# Shaping a minibinder against a bacterial pyrophosphokinase

The target is bacterial 2-amino-4-hydroxy-6-hydroxymethyldihydropteridine pyrophosphokinase.

Target sequence: MRLHFGQDTPRAGVSRAPLQYILGLGSNLGDRSALLGQAISQLRSLTGVRIMAISEAIDTDPVGYADQSNFLNLCLAIICDLTPDELLTETAKIEGSLGRERSVNRNGPRTLDIDLLFYEGGAWSSPTVTLPHPRWSSRGFVVIPLSNLLQDPVLAKHPAWTSLAAEVRSLSLGGQGLRAWQGPTPWSKTP

Starting binder, the initial baseline: MSEEELRRKREELKRLLKEFVEELKKEGKDVEEGIEYAIKVYIEDGIDEVLNVLRFFLRQRADR

Folding the sequences together gives this model.
Amino acid sequence: MRLHFGQDTPRAGVSRAPLQYILGLGSNLGDRSALLGQAISQLRSLTGVRIMAISEAIDTDPVGYADQSNFLNLCLAIICDLTPDELLTETAKIEGSLGRERSVNRNGPRTLDIDLLFYEGGAWSSPTVTLPHPRWSSRGFVVIPLSNLLQDPVLAKHPAWTSLAAEVRSLSLGGQGLRAWQGPTPWSKTP
Amino acid sequence: MSEEELRRKREELKRLLKEFVEELKKEGKDVEEGIEYAIKVYIEDGIDEVLNVLRFFLRQRADR
Repeated sequence: MRLHFGQDTPRAGVSRAPLQYILGLGSNLGDRSALLGQAISQLRSLTGVRIMAISEAIDTDPVGYADQSNFLNLCLAIICDLTPDELLTETAKIEGSLGRERSVNRNGPRTLDIDLLFYEGGAWSSPTVTLPHPRWSSRGFVVIPLSNLLQDPVLAKHPAWTSLAAEVRSLSLGGQGLRAWQGPTPWSKTP
Repeated sequence: MSEEELRRKREELKRLLKEFVEELKKEGKDVEEGIEYAIKVYIEDGIDEVLNVLRFFLRQRADR
């Protein structure tokens, strides 16, 4: 048994090759696209992290949920040498930093959610992280931007994502209440 | 951080930790390892960060 936080995690002190992740980002209050842009900027600034592709953003329909906030969601691919649990620690810091800034000066609670969805290294199961995300295929706010992301030439050519792309194409989704975001996208789509 | 804000965060942490432990038991995962990870995040990074780790865990298990 050679686990630190995952059954297939390399032993401490072993150099790890960078591997790709697919993340889901969501924001539901205030200037949602600005908050996503800030999250993307902070991910890009992490040591050893590169963004490989960013999907189009998807807005949820506010009609029918009078007391609920709409989410603006997108997916992105990164490459880094962090394990899933190490990456979670970093994304939790980003969520905390941006959440504290918003709660001091704004109209009530703000949420920025950074979800780990897929790992090029394959399945991962630790106490805190399960990958692939256990409910990804039932969530339109994941599947729709994920479908767009996987069409990016960088990902479409990468063998690790071939099966996922086929699975996404086979899914049948209702799709009601989800539409393309028409507002500003304050982030660069080029890596 | 005000004392009242810290009190509210500590109450939320207690609630999320109980849920975390319950879910780990249901899934047959190592509870002690999970708690040790949460404690490490709290010590090294702070209460907001451990709350976010627990929220991530629970989001993965939400029905939606």

Every structure and binding outcome here is a computer prediction, not a measurement.

## Helix 3 and the binder's tail

The binder's Glu49 rests against the target's Lys93, and its Phe56 against Leu88, Asp115, Leu116 and Val129. Its Gln60 hydrogen-bonds to the target's Thr130 backbone, and its Arg64 backbone to Arg139. If E49H, F56Y, Q60M and R64N were the only differences from the baseline, would binding stay the same? No, it is predicted to fall sharply. Tyr56 gains a hydrogen bond to the target's Leu116 backbone but keeps only Leu88 as a packing partner, and the bonds from positions 60 and 64 disappear. No single change can take the blame.

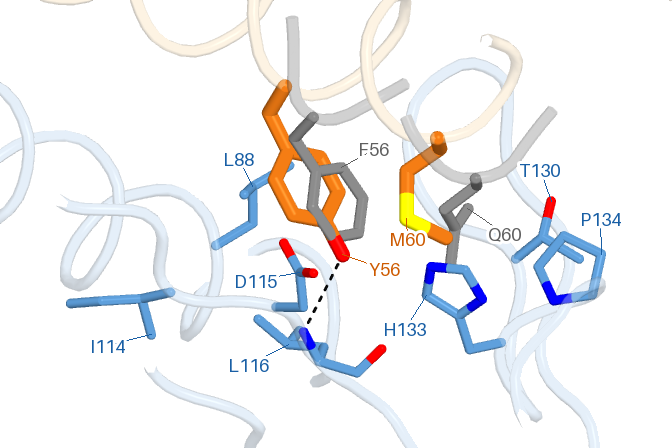
Q60M and F56Y near the target's Leu88, Leu116 and Thr130, with old side chains gray, new ones orange and target residues blue. Each close-up shows one of several predicted models, with close polar atoms joined by dashes; the text goes by what most predictions agree on, which may be fewer bonds.

The binder's Arg61 hydrogen-bonds to the target's Thr130. Is the binder worse after R61L? Yes, predicted binding is much weaker. Leu61 bonds through its backbone to the target's Arg135 instead, the binder shifts, and its Tyr37 and Asn52 lose hydrogen bonds. The wider rearrangement may matter more than the bond to Thr130.

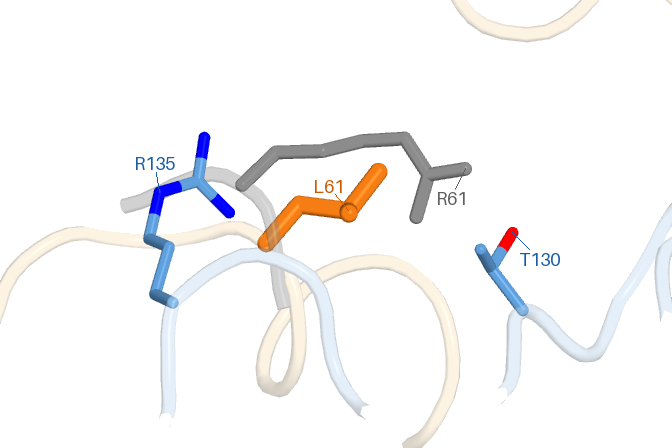
R61L with the target's Thr130 and Arg135.

The binder's Asn52 touches the target's Ala92 and Glu95, bonding to the Ala92 backbone, while its Asp63 grazes Arg135. Imagine a mutant with N52H and D63N, plus R61H and R64N at the partners of target Thr130 and Arg139. How would its affinity compare? It is predicted to be far lower. The model finds no reliable placement, so there are no new contacts to interpret.

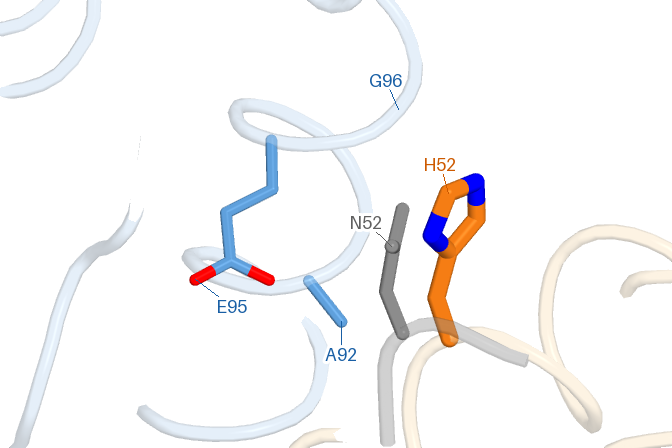
N52H beside the target's Ala92, Glu95 and Gly96.

## Helix 2 and the loop before it

The binder's Tyr37 lies against the target's Thr128 and hydrogen-bonds to Thr89 and the Asp85 backbone. Is Y37D harmful to binding? Yes, severely so in the prediction, which yields no convincing complex. Aspartate probably cannot replace the ring's packing or reach the same partners, and it brings negative charge toward the target's Asp85.

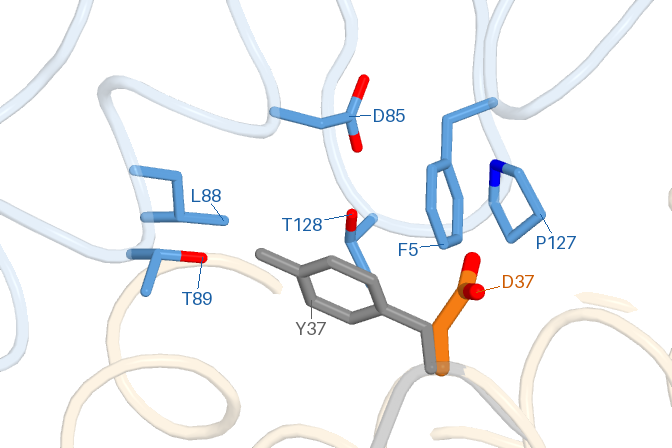
Y37D overlaid on the baseline pose, near the target's Asp85, Thr89 and Thr128.

The binder's Lys29 hydrogen-bonds to the target's Ser126 backbone and Thr130. Its Asp30 brushes Pro127, its Asp48 has no stable partner, and its Arg64 bonds to Arg139. Would binding be unchanged with K29P, D30S, D48N and R64H? No, a steep drop is predicted, and the binder's position becomes uncertain. Proline cannot donate lysine's hydrogen bonds, but the other changes may contribute too.

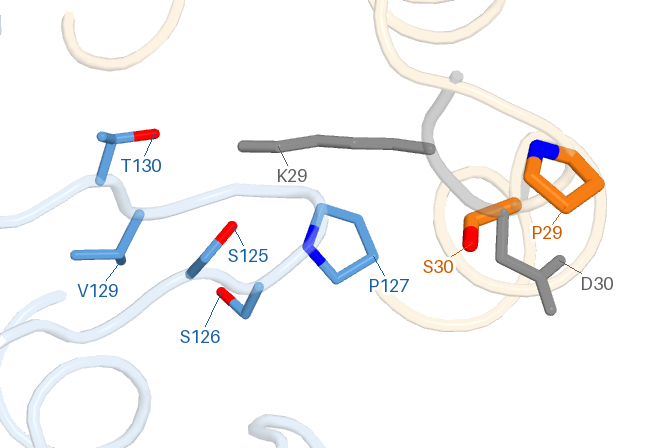
K29P and D30S overlaid on the baseline pose, near the target's Ser126, Pro127 and Thr130.

## Helix 3 along the target's helix

Recall that the binder's Asn52 sits against the target's Ala92 and Glu95 and bonds to the Ala92 backbone. Does N52E make a worse binder? No, it is predicted to bind better. Glu52 keeps the packing, loses the hydrogen bond and puts like charge near Glu95, so the contacts do not explain the gain. Glutamate's greater preference for helices may help. This mutant becomes the baseline.

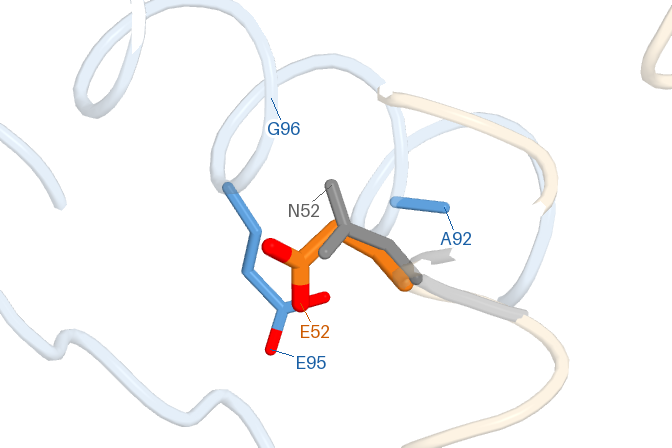
N52E with the target's Ala92, Glu95 and Gly96.

In this baseline, the binder's Asp48 forms a salt bridge with the target's Arg100. Picture a version differing only by D48N: how does its affinity compare? The predicted affinity is roughly unchanged. Neutral Asn48 only skims Arg100, suggesting that the bridge adds little in this setting. The baseline keeps Asp48.

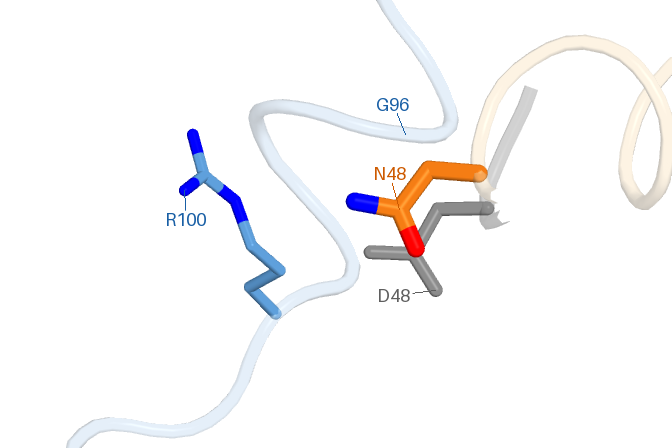
D48N near the target's Gly96 and Arg100.

## Contacts around the target's Pro127 and Thr128

The binder's Glu33, in helix 2, leans on the target's Pro127. Is E33P damaging? Yes, the model predicts a large loss of binding. Pro33 hardly reaches Pro127, and the binder shifts. Proline lacks a backbone NH and may distort the helix.

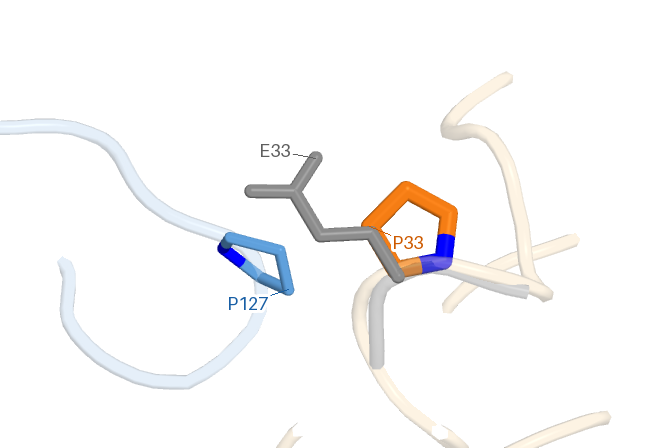
E33P beside the target's Pro127.

Suppose the same Glu33, packed against target Pro127, is shortened by E33D. Does binding hold steady? No, it is predicted to decrease. Asp33 packs and hydrogen-bonds with the target's His4 instead, and the binder's Ala62 loses its bond to Arg135. With the charge preserved, side-chain length seems to matter.

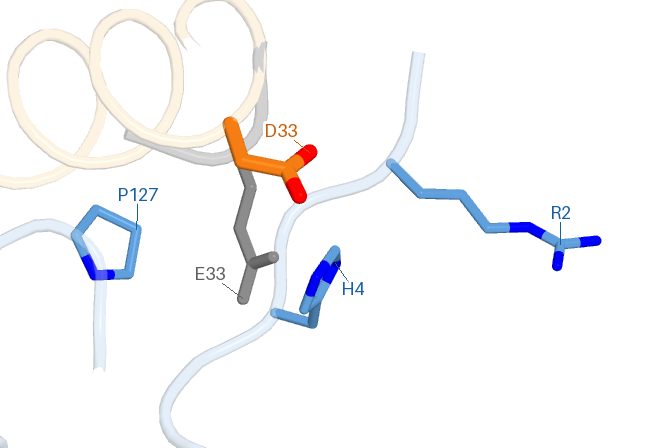
E33D with the target's Arg2, His4 and Pro127.

The binder's Glu49 touches the target's Lys93, and its Phe56 fills the patch around Leu88. Its Arg61 now bonds through the backbone to Arg135, rather than to Thr130, and its Arg64 bonds to Arg139. Is binding poorer after E49K, F56Q, R61I and R64K? Yes, it is predicted to be far poorer, with no dependable binding arrangement. Replacing a packed aromatic ring with a polar side chain is a plausible cause, though it is not tested alone.

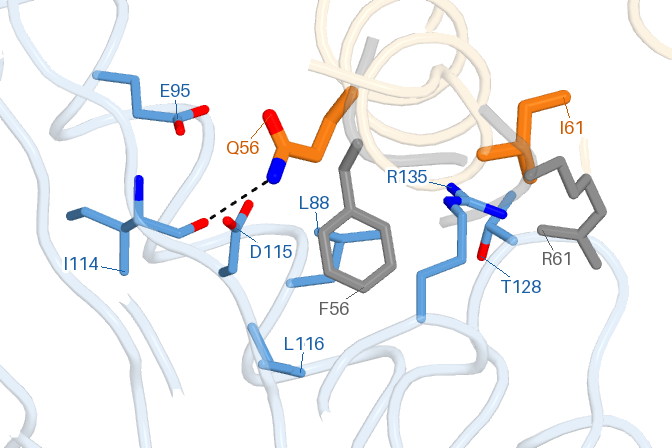
F56Q and R61I with the target's Leu88, Leu116 and Arg135.

The binder's Tyr37 packs on the target's Thr128 and bonds to Asp85 and Thr89. Consider a mutant with Y37F, which removes only the hydroxyl. Where would its affinity stand? Far below the baseline's, the model predicts. Phe37 touches Asp85 and Thr128, but the hydrogen bonds vanish and the binder moves. Together with Y37D, this suggests that the site needs a hydroxyl held out on a ring.

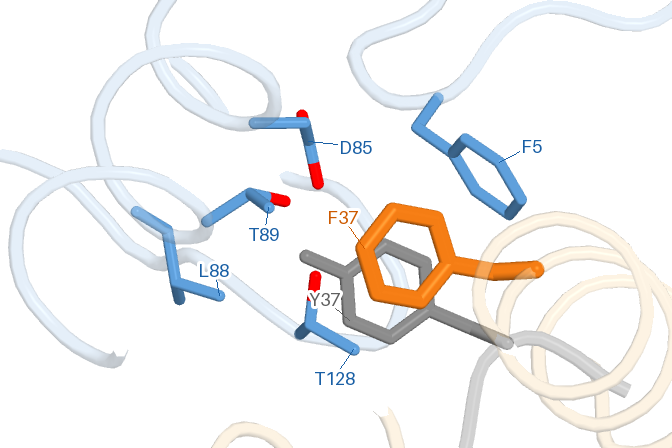
Y37F among the target's Asp85, Leu88, Thr89 and Thr128.

## Helix 3 and its neighbours

The binder's Leu51 makes no lasting contact with the target. Is L51I detrimental? No, it is predicted to be advantageous. Ile51 also stays clear of the target, but the binder's Tyr37 now packs against Leu88. The differently branched side chain may adjust how the binder's helices sit together. L51I joins N52E in the baseline.

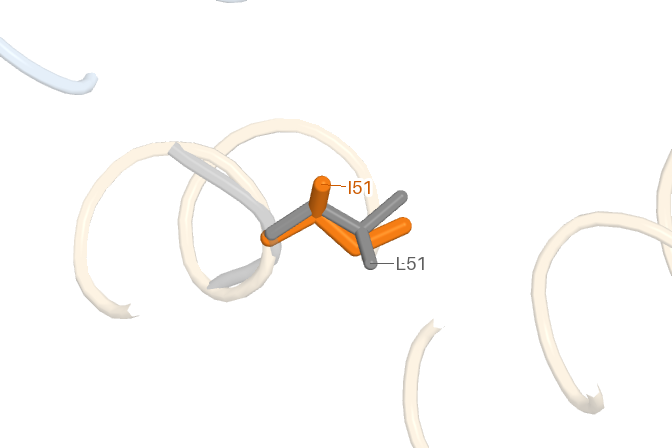
L51I, with no target residue close enough to be drawn.

The binder's Asp48 now both packs against the target's Arg100 and forms a salt bridge with it. If D48N were the sole difference from this baseline, would binding stay level? No, the prediction shows a large decrease. Asn48 keeps the packing without the bridge, while the binder's Tyr37 loses target Leu88 and its Lys29 stops packing on Ser126. The same change was neutral earlier, so the value of this charge apparently depends on the surrounding design.

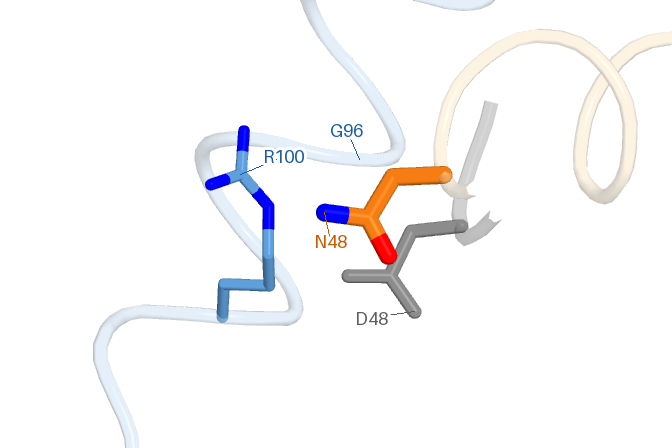
D48N in the Ile51 background, near the target's Gly96 and Arg100.

The binder's Lys14 has no steady partner on the target, its Asp30 grazes Pro127, its Glu33 packs there, and its Val53 meets Leu88. Do K14R, D30Q, E33K and V53F make it a worse binder? Yes, much worse by prediction, and the model cannot place it with confidence. Phenylalanine might crowd valine's space, but the charge reversal at position 33 is another candidate.

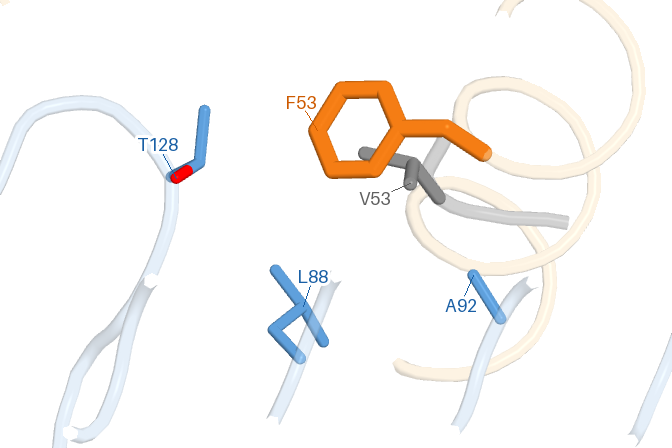
V53F near the target's Leu88, Ala92 and Thr128.

The binder's Glu49 packs on the target's Lys93 and now makes a salt bridge to Arg100. Imagine trimming it with E49A. How would affinity compare? It is computed to be about the same. Ala49 makes only glancing contact with the target's Ala92 and Lys93, and the binder's Tyr37 and Asp48 lose some packing. This bridge seems dispensable, perhaps because Asp48 still pairs with Arg100. The baseline stays as it is.

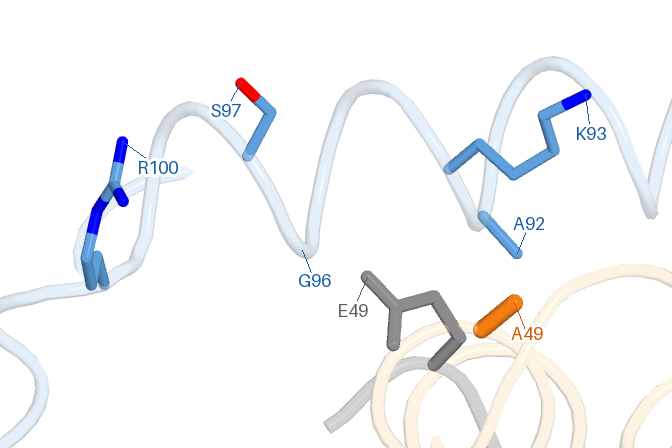
E49A near the target's Ala92, Lys93 and Arg100.

## Across helices 2 and 3

Return to the binder's Glu33, resting on the target's Pro127. Does E33L hurt binding? Yes, the predicted penalty is large. Leu33 still packs on Pro127, but the binder's Lys29, Tyr37 and Gln60 lose packing against Ser126, Leu88 and Thr130, respectively. Touching Pro127 is apparently not enough. Glutamate may combine the length, polarity and helix compatibility that this spot needs.

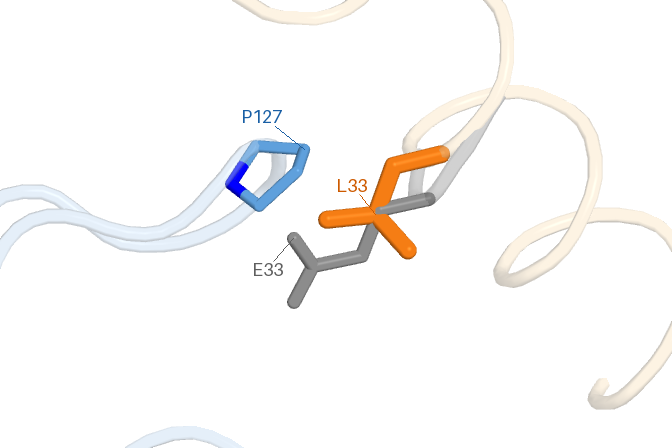
E33L against the target's Pro127.

The binder's Tyr37 bonds to the target's Asp85 and Thr89, and its Phe56 packs around Leu88 and Leu116. Its Ala62 backbone bonds to Arg135 and Arg139, and its Asp63 brushes Arg135. Would Y37F, F56Y, A62S and D63K leave binding unchanged? No, it is predicted to drop greatly. Ser62 retains the backbone bonds and Lys63 makes little contact. Phe37 loses its hydrogen bonds, while Tyr56 again trades packing for a bond to the target's Leu116. Y37F was costly alone in an earlier baseline and could account for much of this.

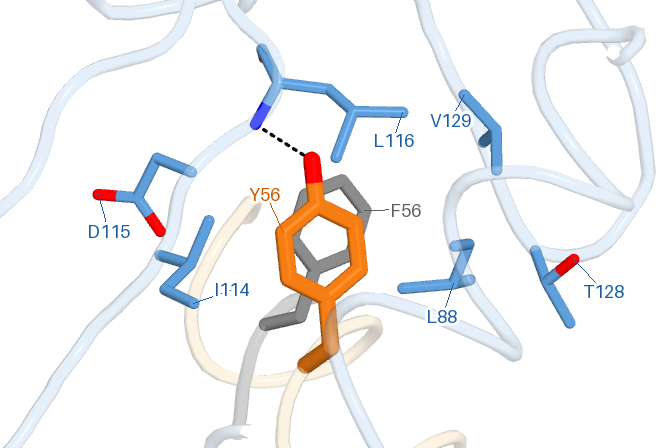
F56Y with the target's Leu88, Asp115, Leu116 and Val129.

The binder's Glu19 and Ala38 have no regular target contacts. Its Asp45 and Glu49 both touch the target's Lys93, and Glu49 also pairs with Arg100. Is the binder worse with E19K, A38L, D45E and E49A? No, it is predicted to bind better. Glu45 forms a salt bridge with the target's Lys93 despite nearing the like-charged Glu90, and Ala49 settles against Ala92. Lys19 and Leu38 stay off the interface. E49A was neutral alone, so the gain probably involves the other changes, though none can be singled out. All four are carried forward.

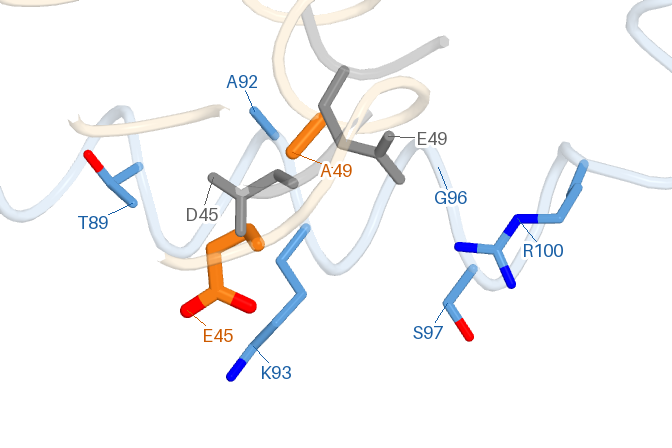
E49A and D45E near the target's Ala92, Lys93 and Arg100.

## What the target wants from a binder

The best design carries E19K, A38L, D45E, E49A, L51I and N52E. It is predicted to bind far better than the starting binder, with a confidently modelled interface.

Final sequence: MSEEELRRKREELKRLLKKFVEELKKEGKDVEEGIEYLIKVYIEEGIDAVIEVLRFFLRQRADR

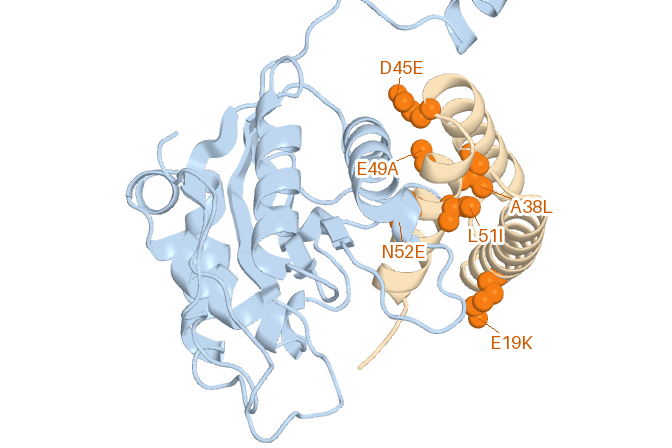
The final complex, with the target pale blue, the binder pale orange and side chains that differ from the start as orange spheres.

The predictions favor tyrosine at binder position 37, its ring against the target's Leu88 and Thr128 and its hydroxyl within reach of Asp85 and Thr89. Beside it, the binder's Val53 and Phe56 cover Leu88, while Phe20, Leu24 and Phe57 cover Pro127 and Thr128. Its Arg59 pairs with the target's Glu95, Asp113 and Asp115, and its Lys29 and Gln60 bond to the loop from Ser125 to Thr130. These supporting residues are never changed alone, so their importance is inferred mainly from contacts.

Along the target's Lys93 and Arg100, the predictions favor acidic side chains at binder positions 45 and 48, glutamate at 52, and isoleucine at 51 behind the interface. Alanine suffices at 49. They also favor keeping Glu33 and Arg61, and avoiding proline, aspartate or leucine at 33, leucine at 61, and the loss of the hydroxyl at 37.